# Substitutions in an antibody against Cas2

The antibody covered a largely helical surface of the CRISPR-associated endoribonuclease Cas2 from Methylococcaceae. Lysine and arginine side chains lined one side of this patch, and acidic residues flanked a phenylalanine on the other. All structures and all gains or losses in binding were computed, and none was checked by experiment.

Target sequence: MSHSKTYLICYDIRDPKRLRRVHRVTRDFATQVQFSVFEAALKQAELDELVSQLRDLIDPEVDCIGFYSLTPECQKIQLGKSAALNGLILV

Starting antibody Fv: VH: QVQLQQSAAELARPGASVKMSCKASGYTFTSYQMHWIKQRPGQGLEWIGYIFPFTGRTEYNQKFRDKTTLTADKSSSTAYMQLSSLTSEDSAVYYCARTDSYIDAFEYWGQGTLVTVSA VL: QAVVTQESALTTSPGETVTLTCRSSTGALTLFNDANWVQEKPDHLFTGLIGGDGERVPGVPARFSGSLIGDKAALTITGAQTEDEAIYFCALRSGVSFVFGGGTKLTVL

The predicted pose of the binder on its target:
Amino acid sequence: MSHSKTYLICYDIRDPKRLRRVHRVTRDFATQVQFSVFEAALKQAELDELVSQLRDLIDPEVDCIGFYSLTPECQKIQLGKSAALNGLILV
Amino acid sequence: QVQLQQSAAELARPGASVKMSCKASGYTFTSYQMHWIKQRPGQGLEWIGYIFPFTGRTEYNQKFRDKTTLTADKSSSTAYMQLSSLTSEDSAVYYCARTDSYIDAFEYWGQGTLVTVSA
Amino acid sequence: QAVVTQESALTTSPGETVTLTCRSSTGALTLFNDANWVQEKPDHLFTGLIGGDGERVPGVPARFSGSLIGDKAALTITGAQTEDEAIYFCALRSGVSFVFGGGTKLTVL
């Protein structure tokens, strides 16, 4: 049985076309929290596939994507408007 | 050659449920979103939602969220849509259509499944 | 809830350039509410033409192009052919959702 882990995925993509494609690929695996920030519960195979697809889309000289593993006990605080419908929202 | 083969027409009574299928061939089923679209007679198209079979994630048009359930069976490369609590407004042709996340186009369509709801 | 508006019908002639438009009631198109274009031919034969970035689906003739003109999405057919007579739907993406327009019937005489 594969375990899912929770990830925060953040990116800064310098080209509008690459940004749209990175955004569309990411939302098949994750829930949008902010414009370029996603949260996902991913099994290892899903993470590997997402990383592989995103690596093929970015320009590594100017773009960046970070994946940050969150513990179940992490505190989340979010102020203002949020795009998340399926994520945890704290005020 | 990509093909999307949809299940046969359904005749149902108000209040019933129907479940239709869309069998995919000619490509890697799990790598592409499967969308569902409604077309009523003399009307345009209405987007229902999609499933991404690799993860099982779904997204729905708010109008259809309580009406529809999208599932996929990876082993048979088949997507399913269940419609519940049928009314006459659900009488339509329902299409499956494939997109990918890269170009995000409705590239290939199934032939449609006619659902007729009558008392 | 957005309403997507298209011309109900347009007529053109073989060899002419025709432009179909698509507009959202909620305002100008942005990065995340691009237009898709789909062709319907008789007997419910649907074919994708243009993706969300204006990308032409592989195999679609080069005479079809997608663009933005002002606050509208546009499908341009440069040098229309008789086989282009069809109904053309746009779908505007808003977040994860799509809203289809009512379709434009293109007649090529």

Antibody residues carry the prefix H: (heavy chain) or L: (light chain), and target residues have none. Numbering is sequential along each chain. Each variant was built on, and compared with, the best design so far, called the template.

## H:T55S

In CDR-H2, H:T55 hydrogen-bonded to the D28 backbone and rested against F29 and E46. Serine here ranked worse. It only grazed D28 and E46, and H:R57 lost its packing against A30. Threonine's methyl group probably supplied packing while orienting the hydroxyl.

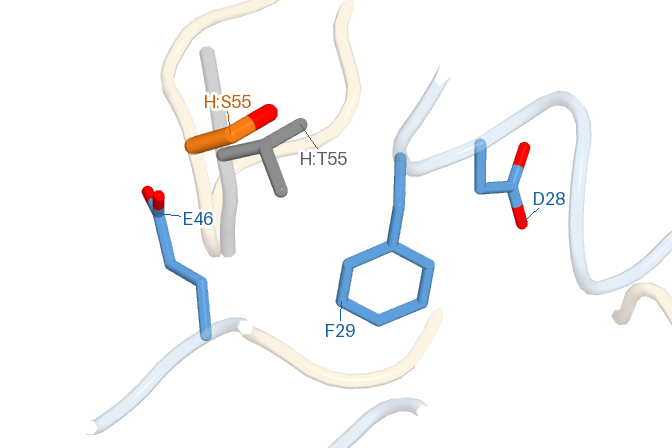
H:T55S, with the old side chain in gray, the new one in orange, and target residues D28, F29 and E46 in blue. Only one of the repeated predictions is pictured each time, with dashes for its possible hydrogen bonds; a bond that most other predictions lack is treated as absent in the text.

## H:I103R

H:I103 in CDR-H3 made only glancing contact with R24. Arginine left predicted binding about the same, and the template was kept. The new side chain also just brushed R24, suggesting that neither contributed much.

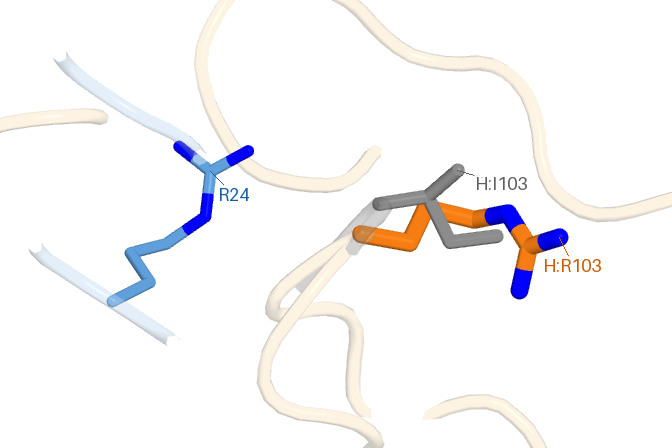
H:I103R beside target residue R24.

## H:Y50F and H:F52M

In CDR-H2, H:Y50 lightly touched R27 and D28, while H:F52 lay against D28 and F29. The two substitutions were predicted to impair binding. H:F50 had no stable contact, and H:M52 reached D28 but not F29. Lost aromatic packing is a plausible cause, although the missing tyrosine hydroxyl may also have mattered.

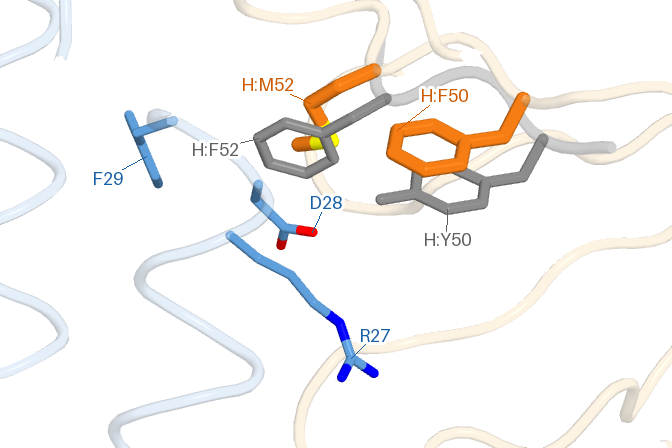
H:F52M and H:Y50F with target residues R27, D28 and F29.

## H:Y50L and H:T55K

This variant replaced H:Y50, at the fringe of R27 and D28, and H:T55, the partner of the D28 backbone. It ranked worse. The complex could not be modelled reliably, so its contacts are unknown, but a long lysine may fit poorly where threonine sat close to the backbone.

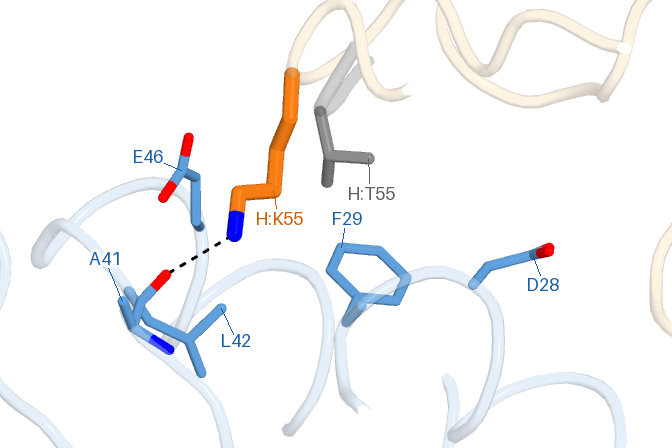
H:T55K with nearby target residues, including D28, F29 and E46.

## H:F54W and L:D34L

H:F54 in CDR-H2 leaned on A45, E46 and E49, and L:D34 in CDR-L1 skimmed R20. With tryptophan and leucine in their places, the variant ranked far worse. No dependable pose emerged. Either the indole's bulk or a nonpolar leucine near the target's arginines could have been responsible.

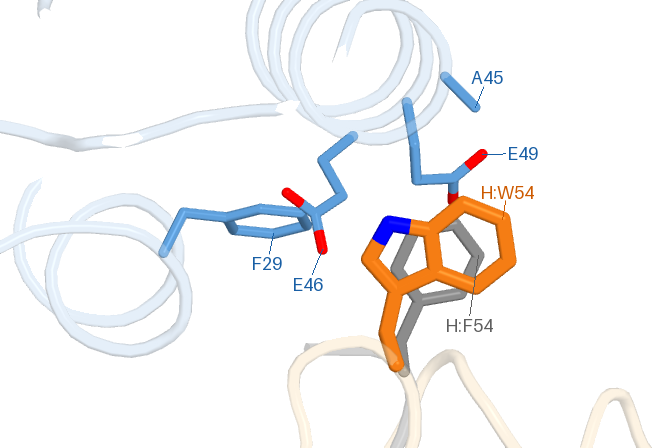
H:F54W among target residues F29, A45, E46 and E49.

## H:F52I and L:R93Q

H:F52 covered D28 and F29, while L:R93 in CDR-L3 lay against R27 despite their shared positive charge. The substitutions were predicted to impair binding severely, and the antibody's placement became uncertain. Any relief of charge repulsion may have been outweighed by trading a flat ring for a branched isoleucine, or by losing the arginine's packing.

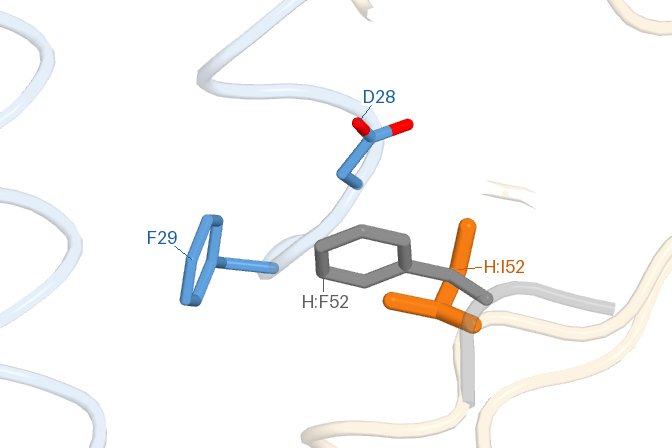
H:F52I next to target residues D28 and F29.

## L:D34S and L:S94F

L:D34 had only its faint contact with R20, and L:S94 in CDR-L3 had no lasting contact. This pair was predicted to improve binding, and the variant became the template.

L:S34 hydrogen-bonded to R24, while L:F94 did not consistently reach the target. Elsewhere, L:F32 gained packing against target residue L19, and H:S101 lost its backbone hydrogen bond to R24. A small hydroxyl side chain may have suited the space beside R24, but neither substitution was tested alone.

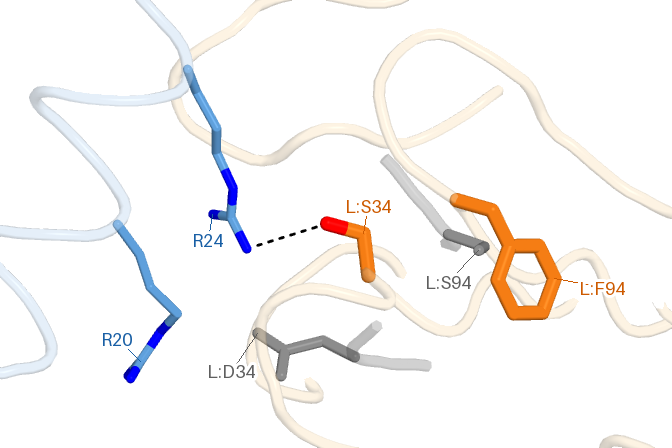
L:D34S and L:S94F with target residues R20 and R24.

## H:Q33E, H:F54L, L:F32E and L:E55D

In the new template, H:Q33 in CDR-H1 hydrogen-bonded to D28, and H:F54 met F29, E46 and E49. L:F32 in CDR-L1 lay against target residues L19, R20, H23 and F35, and L:E55 in CDR-L2 formed salt bridges with K17 and R21. The variant ranked better, and all four substitutions were carried forward.

H:E33 formed a salt bridge with R27, though it also sat near the negative D28. H:L54 and L:D55 kept their predecessors' partners, whereas L:E32 retained only R20. New hydrogen bonds joined H:S31 to E49 and H:Y50 to D28. The extra negative charge plausibly complemented the target's basic helix, but the gain cannot be assigned to any one substitution.

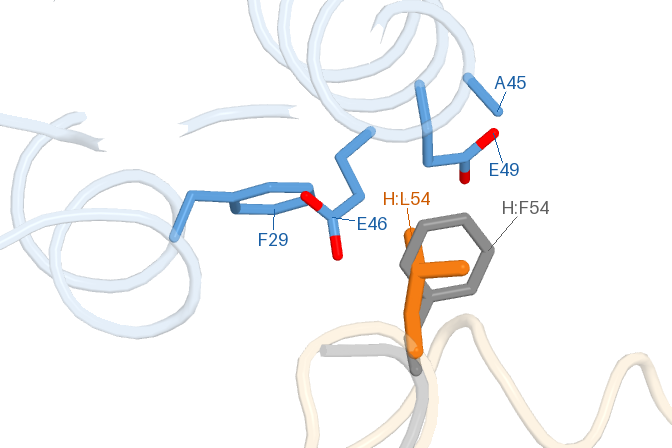
H:F54L among target residues F29, A45, E46 and E49.

## H:Y50K and H:L54I

H:Y50 now hydrogen-bonded to D28, and H:L54 rested on F29, E46 and E49. Lysine and isoleucine together ranked worse. H:K50 made a salt bridge with D28 and H:I54 kept the same neighbours, but the hydrogen bond to the D28 backbone passed from H:T55 to H:R57. The new ion pair may not have repaid that rearrangement or the cost of stripping water from a lysine.

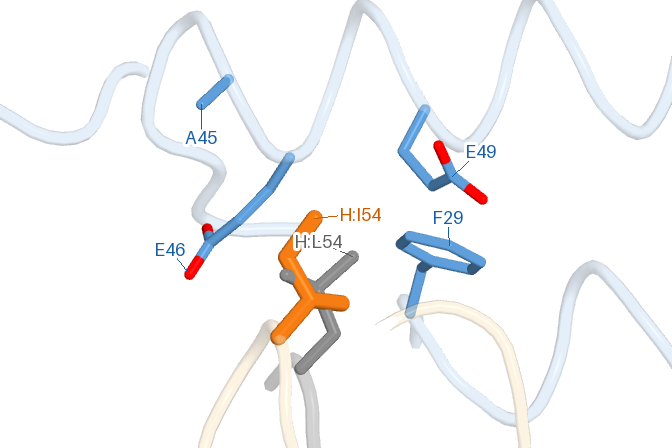
H:L54I with target residues F29, A45, E46 and E49.

## H:F52Y, H:Y102D, H:D104Y and L:G95L

In CDR-H3, H:Y102 hydrogen-bonded to R21 and R24 and lay against R21 and L57, while H:D104 leaned on R24. H:F52 contacted D28 and F29, and L:G95 in CDR-L3 grazed G87. Predicted binding was greatly impaired. Without a trustworthy pose, the cause could not be traced, though larger side chains at three of the positions may have crowded the interface.

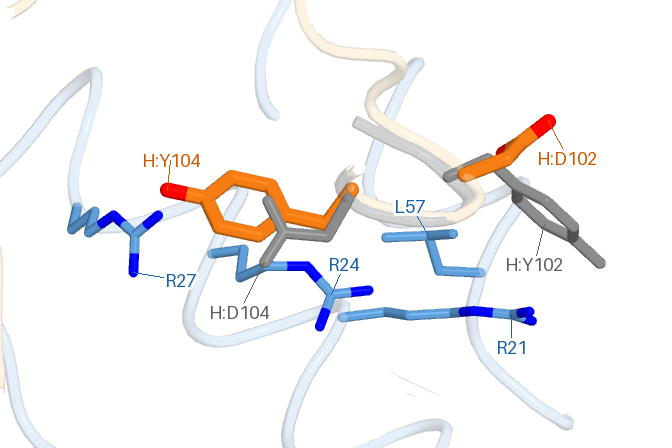
H:Y102D and H:D104Y, laid onto the template's pose, with target residues R21, R24, R27 and L57.

## H:Y50R, H:F52Y, L:D53Y and L:F94E

L:D53 in CDR-L2 formed salt bridges with R20 and R24 and touched K17. H:Y50 and H:F52 both met D28, and L:F94 had no regular partner. This combination ranked far worse and gave no reliable model of the complex. Tyrosine cannot replace aspartate's charge, so lost salt bridges were a likely contributor, alongside the changes in CDR-H2.

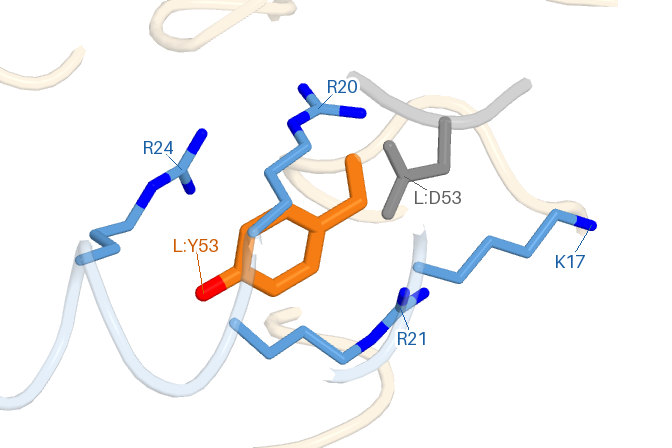
L:D53Y with target residues K17, R20, R21 and R24.

## H:R57S, H:D104T, L:D55E and L:G95R

H:R57 in CDR-H2 stretched along D28, F29 and A30, hydrogen-bonding to T31 and the A30 backbone. H:D104 touched R24, L:D55 paired with K17 and R21, and L:G95 skimmed G87. The variant was predicted to impair binding sharply, and its pose was unresolved. Serine was probably too short to reproduce arginine's contacts, and a more positive surface facing the basic helix may have added to the loss.

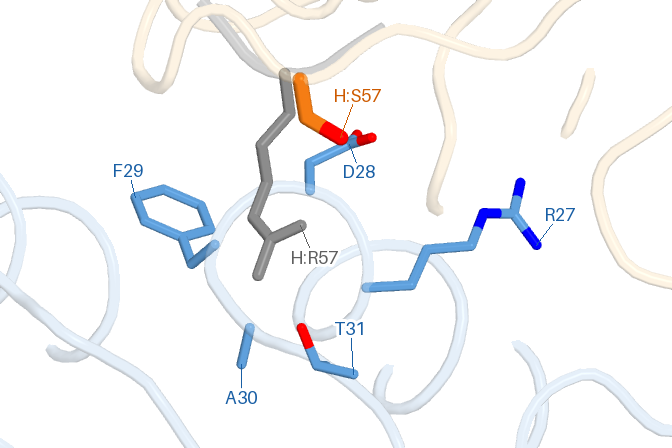
H:R57S, superimposed on the template's pose, with target residues R27, D28, F29, A30 and T31.

## H:F52D and H:T55D

H:F52 and H:T55 both contacted D28 and F29, and the threonine also reached E46. Two aspartates here ranked far worse. The antibody could not be placed with confidence. Repulsion from D28 and E46, together with lost packing against F29, is a reasonable explanation.

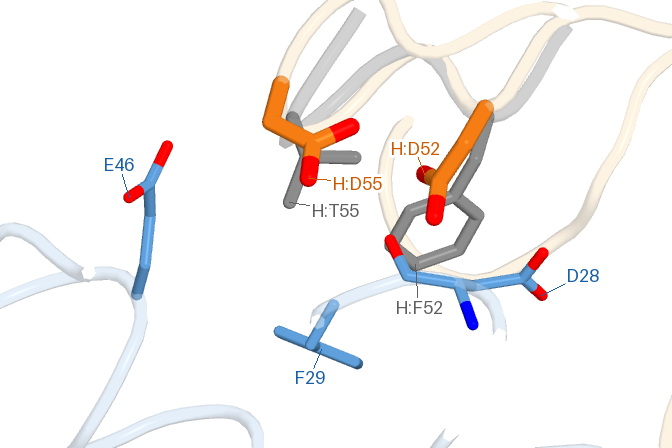
H:T55D and H:F52D, laid onto the template's pose, with target residues D28, F29 and E46.

## H:Y50F, H:F52I, H:Y102R and L:T30F

H:Y50 hydrogen-bonded to D28, H:F52 covered D28 and F29, and H:Y102 engaged R21, R24 and L57. L:T30 in CDR-L1 had no persistent contact. The variant ranked far worse.

The pose shifted, and H:F50 lost D28, H:I52 lost F29, and H:T55 lost both F29 and its bond to the D28 backbone. H:R102 kept R24 and L57 but not R21, while L:F30 remained unengaged. A loosened CDR-H2 and a positive charge near R21 could both have contributed.

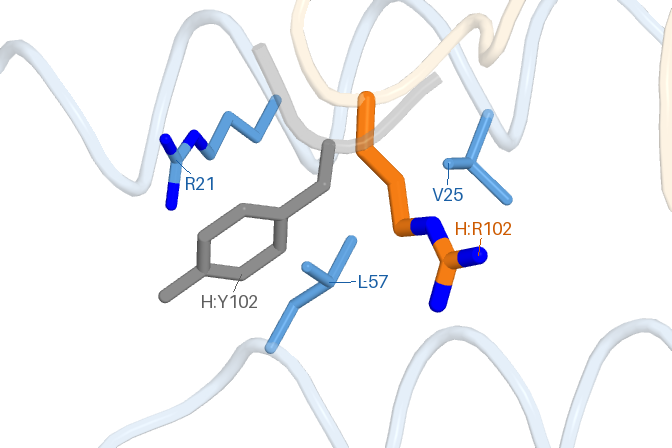
H:Y102R with target residues R21, V25 and L57.

## H:F52K, H:R57V, H:S101K and H:Y102D

Between them, H:F52 and H:R57 held the stretch from D28 to T31. In CDR-H3, H:S101 brushed R24 and H:Y102 contacted R21, R24 and L57. Replacing all four was predicted to impair binding greatly, and no credible pose was found. Disturbing both loops at once, including placing a lysine near R24, may have left too little to anchor the antibody.

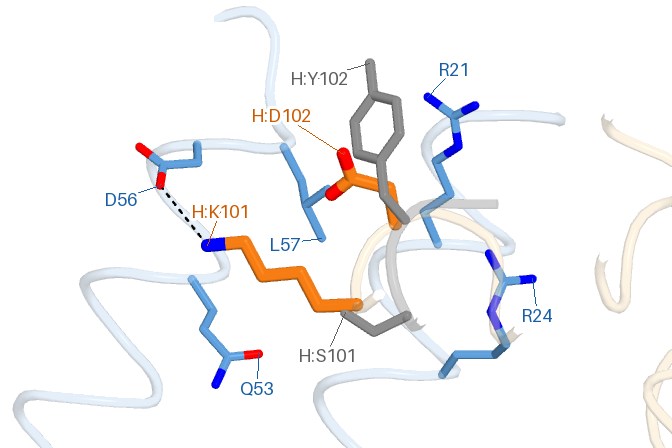
H:Y102D and H:S101K with target residues R21, R24, Q53, D56 and L57.

## H:Y102A

H:Y102 lay against R21 and L57, hydrogen-bonding to R21 through its side chain and to R21 and R24 through its backbone. Alanine ranked better, and this variant became the template.

H:A102 still touched R21 and L57 and kept the backbone bond to R24. The hydrogen bonds to R21 disappeared, as did the contact between L:E32 and R20, so the contacts alone do not explain the gain. Perhaps the ring was costly to accommodate and a methyl group supplied enough packing.

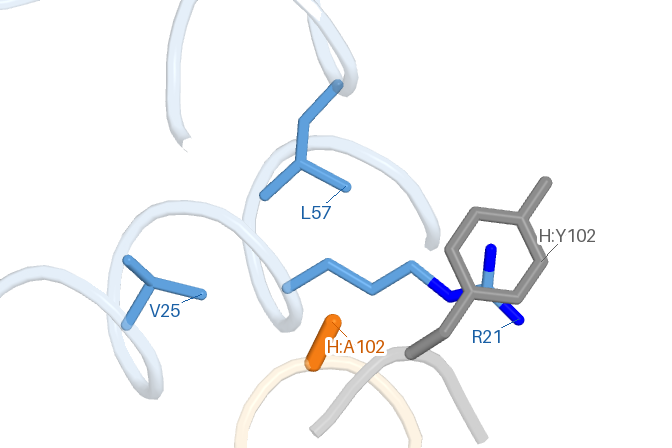
H:Y102A with target residues R21, V25 and L57.

## L:D55S and L:R93K

L:D55 formed salt bridges with K17 and R21, and L:R93 sat near the similarly charged R27. The variant ranked far worse. L:S55 made only a hydrogen bond to R21, L:K93 lay close to both R24 and R27, and L:D53 lost its salt bridges with R20 and R24. The pair probably weakened the charge network along the whole basic helix.

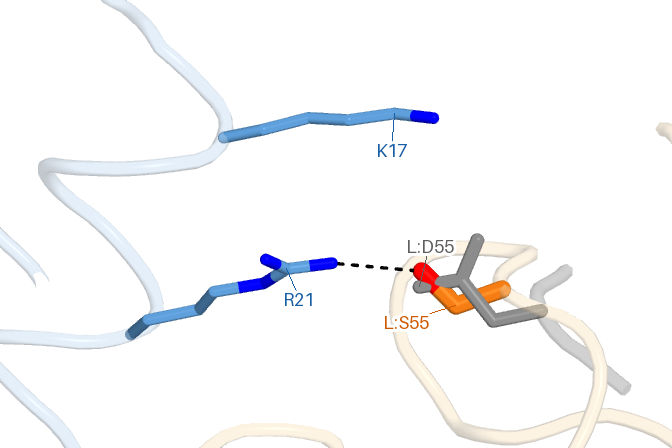
L:D55S beside target residues K17 and R21.

## The final design

The best design was the template that emerged from H:Y102A. It also carried H:Q33E, H:F54L, L:F32E, L:D34S, L:E55D and L:S94F. It ranked far better than the starting antibody, and its interface was modelled with confidence.

Final antibody Fv: VH: QVQLQQSAAELARPGASVKMSCKASGYTFTSYEMHWIKQRPGQGLEWIGYIFPLTGRTEYNQKFRDKTTLTADKSSSTAYMQLSSLTSEDSAVYYCARTDSAIDAFEYWGQGTLVTVSA VL: QAVVTQESALTTSPGETVTLTCRSSTGALTLENSANWVQEKPDHLFTGLIGGDGDRVPGVPARFSGSLIGDKAALTITGAQTEDEAIYFCALRFGVSFVFGGGTKLTVL

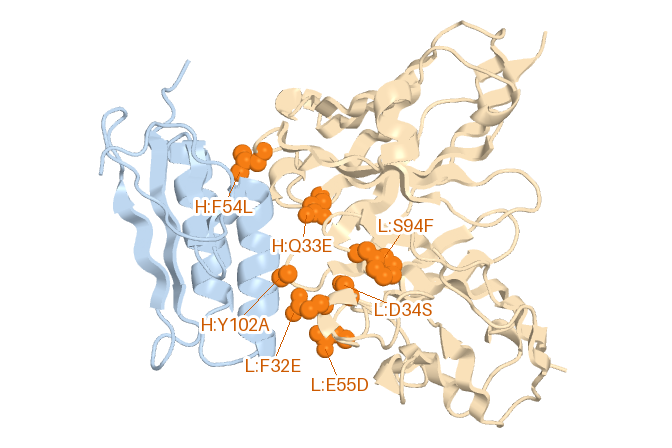
The final complex, with the target in pale blue, the antibody in pale orange, and side chains that differ from the start as orange spheres.

## What this target wants from a binder

Along the basic helix, the predictions favored acidic partners. L:D53 and L:D55 together formed salt bridges with K17, R20, R21 and R24, and both variants that removed one of these charges ranked far worse, though each carried other substitutions. Glutamates at H:33 and L:32 and serine at L:34 arrived in favorable combinations, but their individual value is unknown.

Around D28 and F29, the predictions favored close packing and hydrogen bonds: phenylalanine at H:52, threonine at H:55, and arginine at H:57 reaching A30 and T31. Leucine or phenylalanine served at H:54, and every variant that replaced H:Y50 ranked lower, always with other changes present. In CDR-H3, small residues sufficed, with H:S101 bonding to D28 and alanine preferred to tyrosine at H:102, against R21 and L57.

The predictions argued against trimming H:T55 and, through combined substitutions, against replacing H:F52, placing aspartates at H:52 and H:55, putting either charge at H:102, or neutralizing the acidic pair in CDR-L2.